Engineer: How does a binder cover exposed aromatic and aliphatic side chains while accommodating the charged groups among them? That is the problem at this site on the Antitoxin SocA-like Panacea domain-containing protein from Roseobacteraceae.

The target is: MAQNLTFGSNTPASLAKLAEAVVYVAHKTQGDFGSIKINKTIYYADLEAFKTLGSSITGAQYHKIRLGPVPKHILMAERKLESEGALKVDRDTMNHSRIAGRAPNLNLFSESETKILDTFIAELAPKSAMQVSEESHDIRWDVVRNQDLLPYEFAFLDGTVTDKDSRDAQRLSEEMGW

The starting design, a 72-residue minibinder with a leading loop and two helices, is: MSSPIFKSLLPKPERKKQIRASLEFLIGFLEEMLKELKEEIEKGNKEEAKRLFTNIVIVMNRAEKLVEELEQ

Backbone model:
């Protein structure tokens, strides 16, 4: 049967929220985050908000690329921010650090939304961009065709393999003779 | 990267509706994965078949958690 899945959109409102989320993360990380860590912060935050608040923070569309899930229109959002002086990309750094040119407009976010963003900023801060990219290649990424959109219902596929997952897969594999 | 734990802030009726929709998604997803598994077995691609089987187990376990929450 066809599923009534939740995908993001590219409306002016969702693009503005995505852009402002980039400024928020870049401002909070003070140039420590490059493209990969900013994209993954927003990705994880949008999924968590969908699961716990009922809707994503940005409404962005997400698609599968080699480096993991990313907001489909992230480059357009960043280009607009650069033209406005709201974002600078420091290409002299290894990860092309993003530097906020202004403080974020917090009126676009609820307190719950900023709490979620802050949590993932803190979770990703000690990790390398490579580690973050590799970790985002979980079941949610694995099962989507290249360039296809990821539905927000993937928020319910916690990508961390649990001990139960491992035991169940091993038991059933042995029963099947594999 | 494991997701931090946040409690849902949705009122219970809204949360149950969300869970039912997500269960329908996961079930449909399982149906697609089983078709792919059958195809890979027929091709003799043992490594891909094992990977798909592991993913099927993971999705089933996530659906089980949603069923448990729905019963509350």

Analyst: Every structure here is computed, and each substitution's effect is inferred from the modelled interface rather than measured.

Engineer: Does I5→L in the binder reduce binding to the target?

Analyst: No, predicted binding holds. This loop isoleucine has no steady contact, and leucine only grazes target E48. The starting design remains the incumbent, the best so far, on which the next candidate is built.

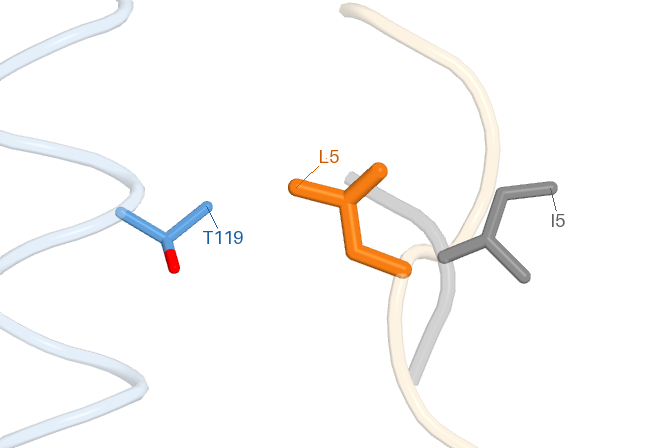
I5→L near target T119, with the old side chain gray, the new one orange and target residues blue. In every panel, a dashed line is a polar contact in that particular model; only those that persist from model to model count as bonds in the text.

Engineer: How does P4→S with Q18→F alter the interaction?

Analyst: The predicted interaction is greatly enhanced, and this candidate becomes the incumbent. In the loop, serine gives up proline's contacts with target T119 and F120. In helix 1, glutamine touches target F156 and hydrogen-bonds to the F50 backbone, whereas phenylalanine lies against F50, K51, G54 and F156. A ring plausibly suits this aromatic patch, though neither substitution is tested alone.

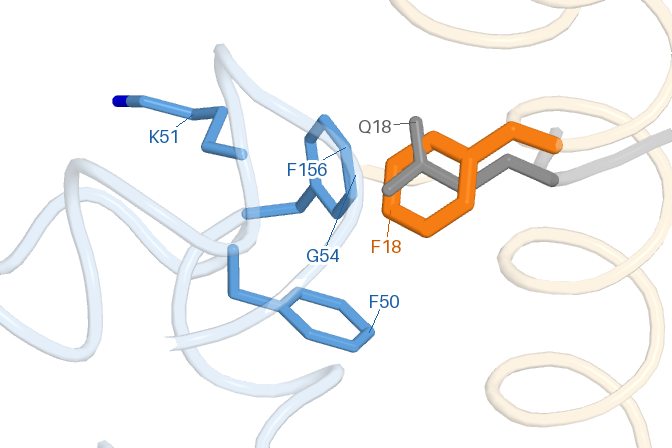
Q18→F with target F50, K51, G54 and F156.

Engineer: What is the expected binding consequence of F25→Y?

Analyst: None. In helix 1, phenylalanine meets target T6, P151 and E153. Tyrosine keeps P151 and otherwise shifts to target Q3, L5, V143, V144 and F154. The wider reach brings no evident benefit, so phenylalanine stays.

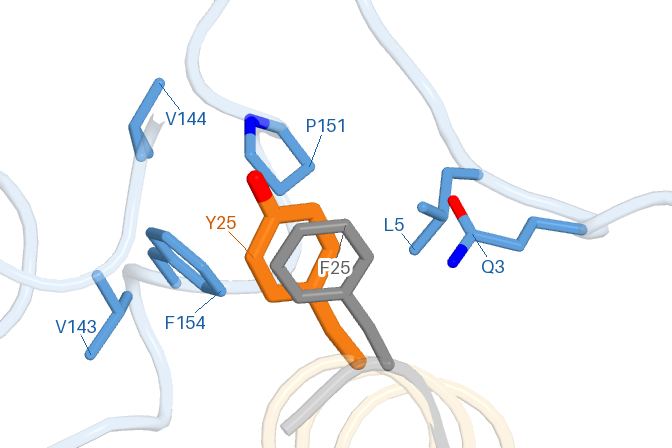
F25→Y with target Q3, L5, V143, V144, P151 and F154, the old binder overlaid on the new pose.

Engineer: Does R15→F with V59→P reduce binding?

Analyst: Yes, predicted binding falls sharply. In the incumbent, R15 in helix 1 hydrogen-bonds to the target's K51 backbone, and V59 in helix 2 touches target L157. The candidate cannot be placed reliably, so its contacts are unknown. Proline may disrupt helix 2, but the two effects cannot be separated. Both substitutions are dropped.

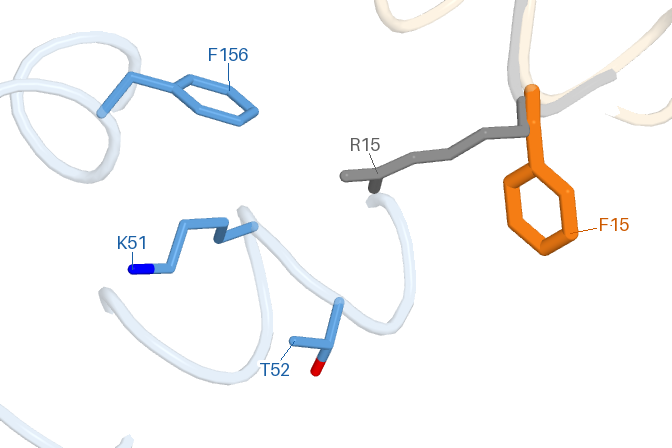
R15→F with target K51, T52 and F156, the variant overlaid on the earlier design's pose.

Engineer: How does F18→M with S22→N change the interaction?

Analyst: The modelled interaction is diminished, so the incumbent stands. In helix 1, methionine keeps target F50 and F156 but loses K51 and G54. Asparagine trades serine's contact with target F156 for a hydrogen bond to the E153 backbone. Either losing the ring or adding a larger polar group could be responsible.

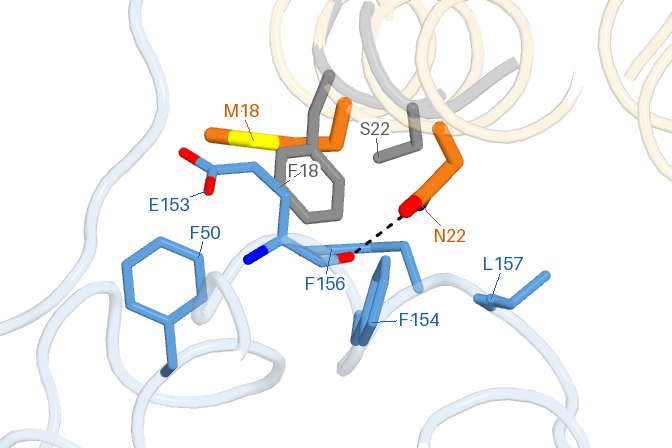
F18→M and S22→N with target F50, E153, F154, F156 and L157, the old binder overlaid on the new pose.

Engineer: Give me a verdict on the predicted effect of S22→V.

Analyst: Improvement. Serine touches target F156, while valine rests against E153 and L157. A small nonpolar side chain probably suits the neighbouring leucine better than a polar one, although contacts also shift elsewhere, including in the binder's loop. This candidate becomes the incumbent.

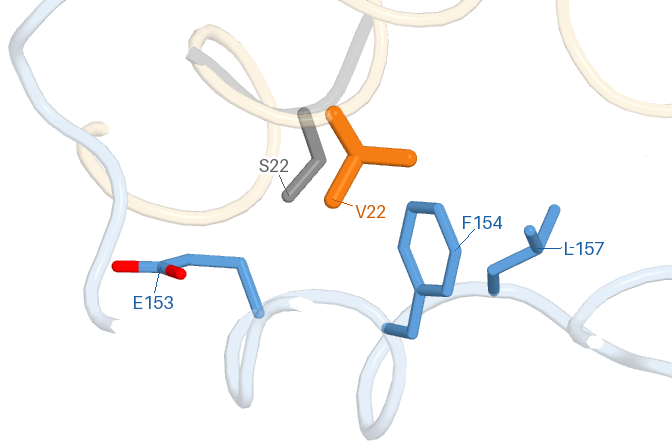
S22→V with target E153, F154 and L157, the old binder overlaid on the new pose.

Engineer: Does I5→V with R15→M weaken binding?

Analyst: No, computed binding holds. Valine loses the contact that isoleucine now makes with target T119. Methionine lies against target F156 just as arginine does, suggesting that this contact needs no charge. Neither is carried forward.

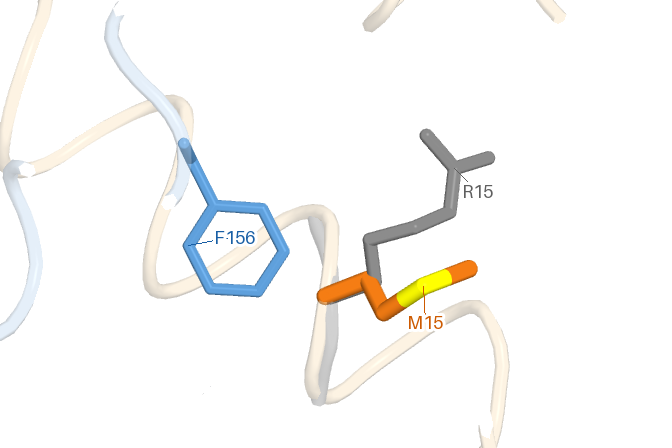
R15→M beside target F156.

Engineer: What does F6→I with I19→M do to the interaction?

Analyst: It leaves the predicted interaction essentially unaltered. In the loop, isoleucine keeps target K115 and I116, loses E48, T52 and T119, and adds S112. In helix 1, methionine preserves the contact with target F156. Both positions seem to tolerate another hydrophobic shape, and the incumbent stays.

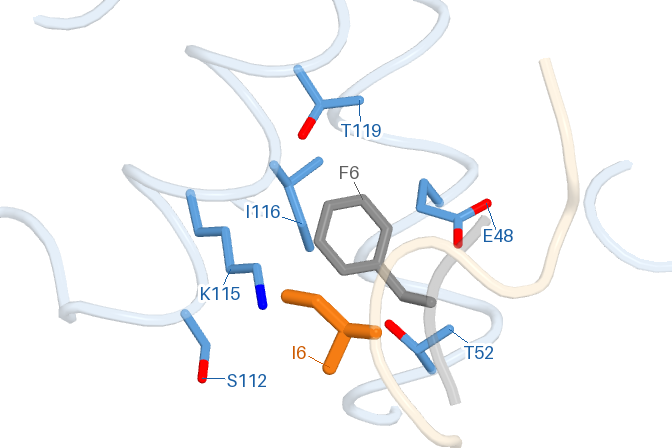
F6→I with target E48, T52, S112, K115, I116 and T119.

Engineer: What is predicted for F18→R with R62→Q?

Analyst: Decline. Arginine at 18 retains the ring's current partners, target F50, E153 and F156, and adds hydrogen bonds to the F50 and G54 backbones. In helix 2, glutamine keeps the packing and the bond to target D158, but loses the T160 backbone bond and the D165 salt bridge. The cost may come from removing charge at an acidic patch, replacing the ring, or both. Neither is kept.

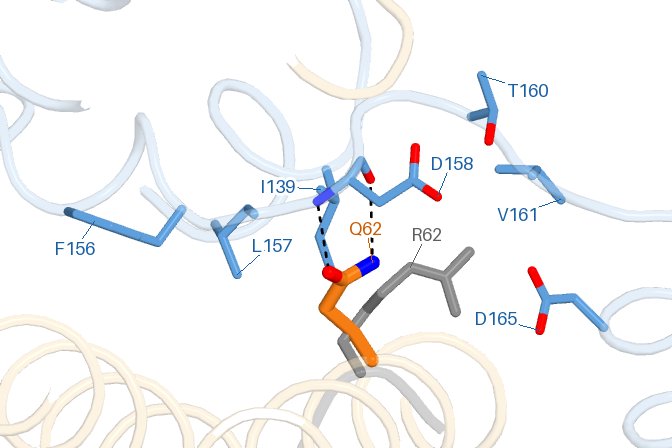
R62→Q with target I139, L157, D158, T160 and D165 among its neighbours.

Engineer: Does A21→L reduce binding?

Analyst: No, binding is expected to hold. This helix 1 alanine only brushes target L5 and E153, while leucine settles against both and N4. The added contact brings no clear gain, so alanine stays.

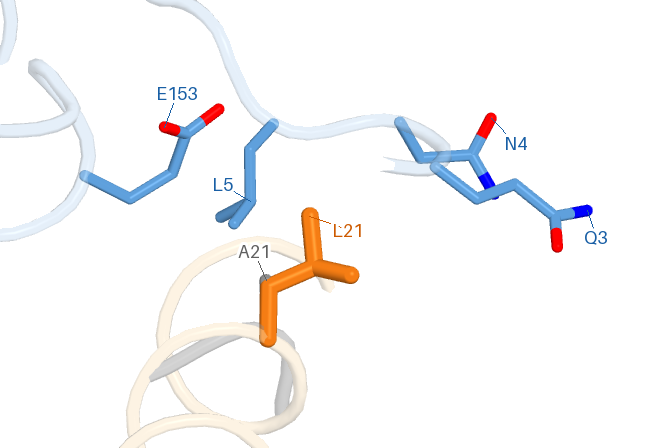
A21→L with target Q3, N4, L5 and E153.

Engineer: How does S2→R with E14→K alter the interaction?

Analyst: The computed interaction is about the same, and the incumbent stands. Arginine loses serine's hydrogen bonds to target D158 and T160, and binder M1 loses its packing too. In helix 1, lysine skims target G54, where glutamate has no steady partner. The loop's tip appears to contribute little.

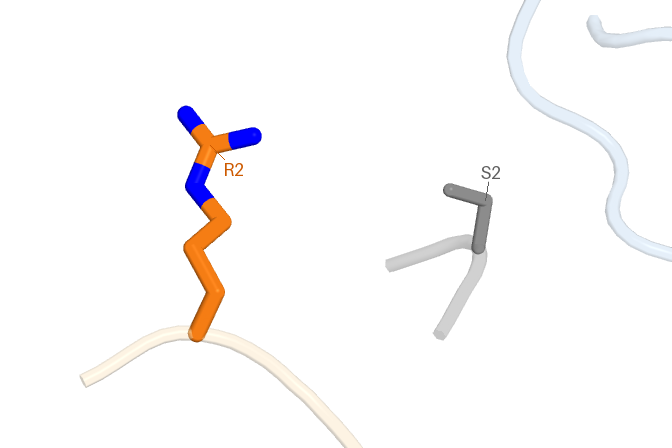
S2→R, the old binder overlaid on the new pose, with no target residue close enough to draw.

Engineer: Describe the predicted consequence of M1→L.

Analyst: None. At the loop's tip, leucine covers target Y44, F120 and E123 as methionine does, in keeping with their similar size and nonpolar character. Methionine stays.

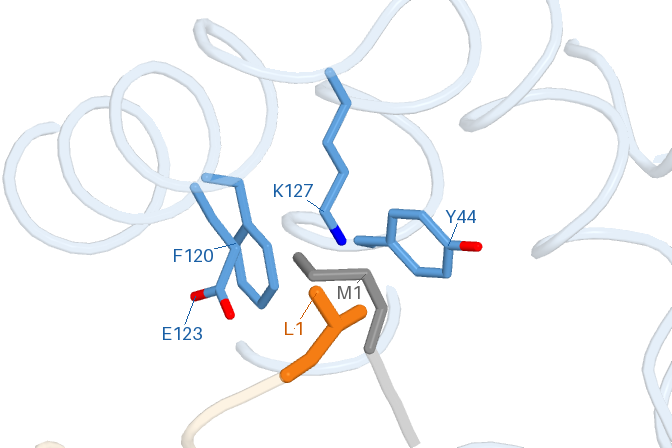
M1→L with target Y44, F120, E123 and K127.

Engineer: Does E24→P lower binding?

Analyst: Yes, predicted binding drops steeply, and the substitution is discarded. Glutamate merely grazes target A2, and proline target M1, while binder S8 loses its bond to the target's K51 backbone. Those changes hardly explain the drop. Proline lacks a backbone amide hydrogen and may distort helix 1.

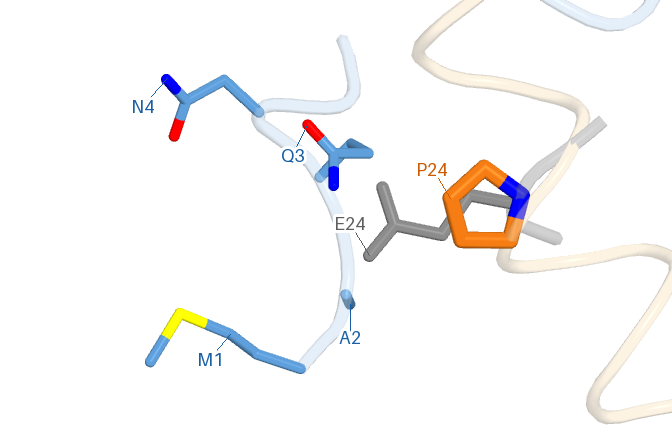
E24→P with target M1, A2, Q3 and N4.

Engineer: State how M1→L with A21→K alters the interaction.

Analyst: It leaves the modelled interaction much as it is. Leucine again keeps methionine's partners. Lysine goes beyond alanine's glancing contacts, bonding to the target's N4 backbone and forming a salt bridge with E153. Competition from water may offset these bonds. The incumbent stays.

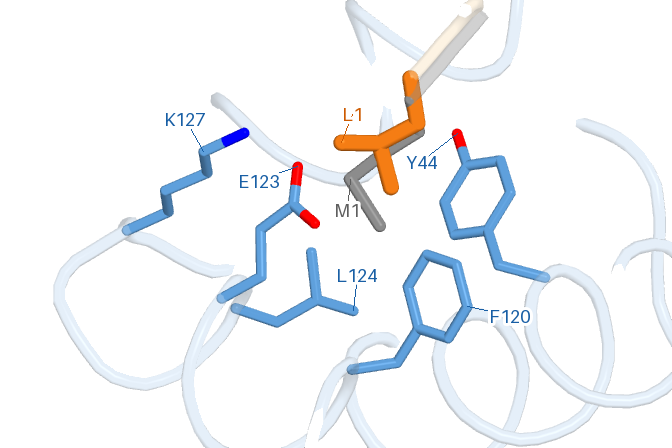
M1→L with target Y44, F120, E123, L124 and K127.

Engineer: What is the computed effect of L9→K with I58→T?

Analyst: None. Lysine keeps the loop's backbone hydrogen bond with target T52, which needs no particular side chain, and adds contact with L53. In helix 2, the smaller threonine retains target I139 and D165 but loses V161. Neither is adopted.

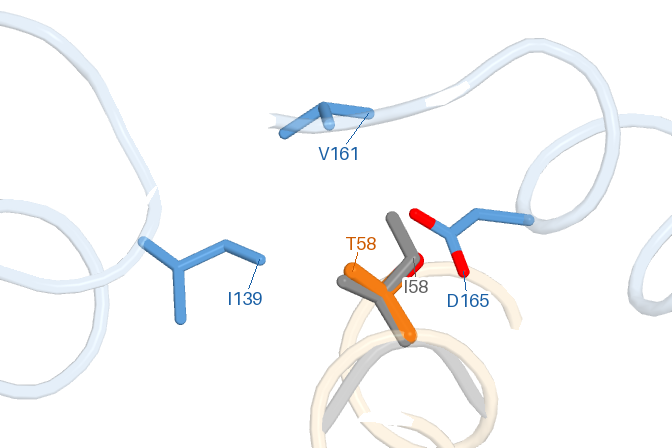
I58→T with target I139, V161 and D165.

Engineer: Does F25→M with N61→K reduce binding?

Analyst: Yes, the predicted loss is large, and the incumbent stands. Methionine keeps target F154 but exchanges V143 for L5 and P151. In helix 2, lysine replaces asparagine's hydrogen bonds to target D165 and D168 with salt bridges, yet sits near the positive K164. Repulsion, loss of the ring, or both could explain the result.

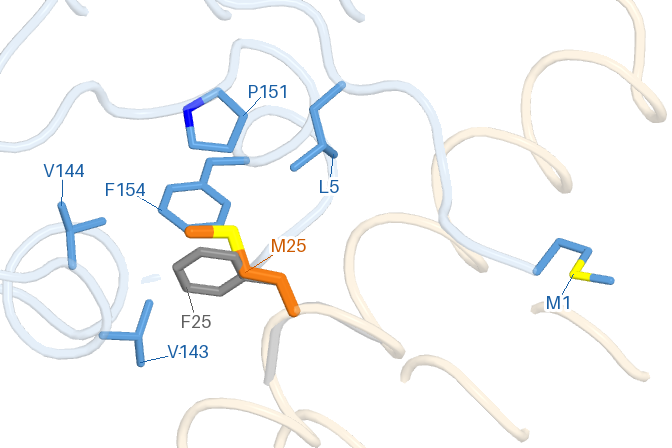
F25→M with target M1, L5, V143, V144, P151 and F154.

Engineer: Which design is best overall?

Analyst: The one carrying P4→S, Q18→F and S22→V. Its interface is confidently modelled, and it is predicted to bind far better than the start.

Its sequence is: MSSSIFKSLLPKPERKKFIRAVLEFLIGFLEEMLKELKEEIEKGNKEEAKRLFTNIVIVMNRAEKLVEELEQ

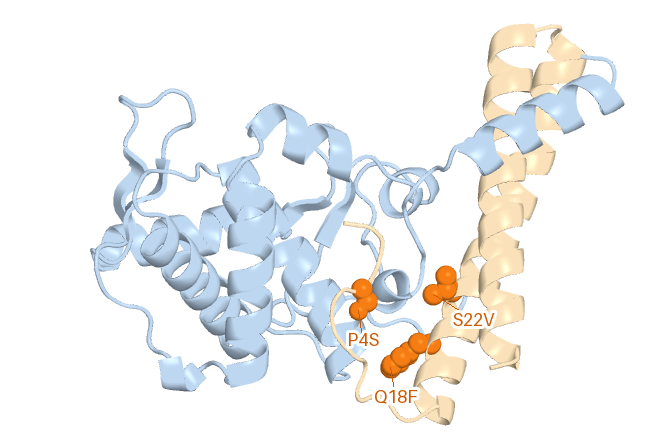
The final complex, target pale blue and binder pale orange, with side chains that differ from the start as orange spheres.

Engineer: What does this target want from a binder?

Analyst: On helix 1, the predictions favor an aromatic ring at 18 against target F50 and F156, a small nonpolar residue at 22 beside target L157, and phenylalanine or tyrosine at 25 near target V143 and F154. On helix 2, they favor neutral N61 and positive R62 facing the acidic patch around target D165. Only valine at 22 shows a gain on its own; the other preferences rest largely on paired substitutions. Binder F53 and V57 also cover the target helix around L172, though neither is varied.

The loop tolerates several changes, and extra contacts at binder position 21 bring no predicted gain. The predictions argue against proline within either helix and, less certainly, against removing the rings at 18 and 25 or placing lysine beside target K164.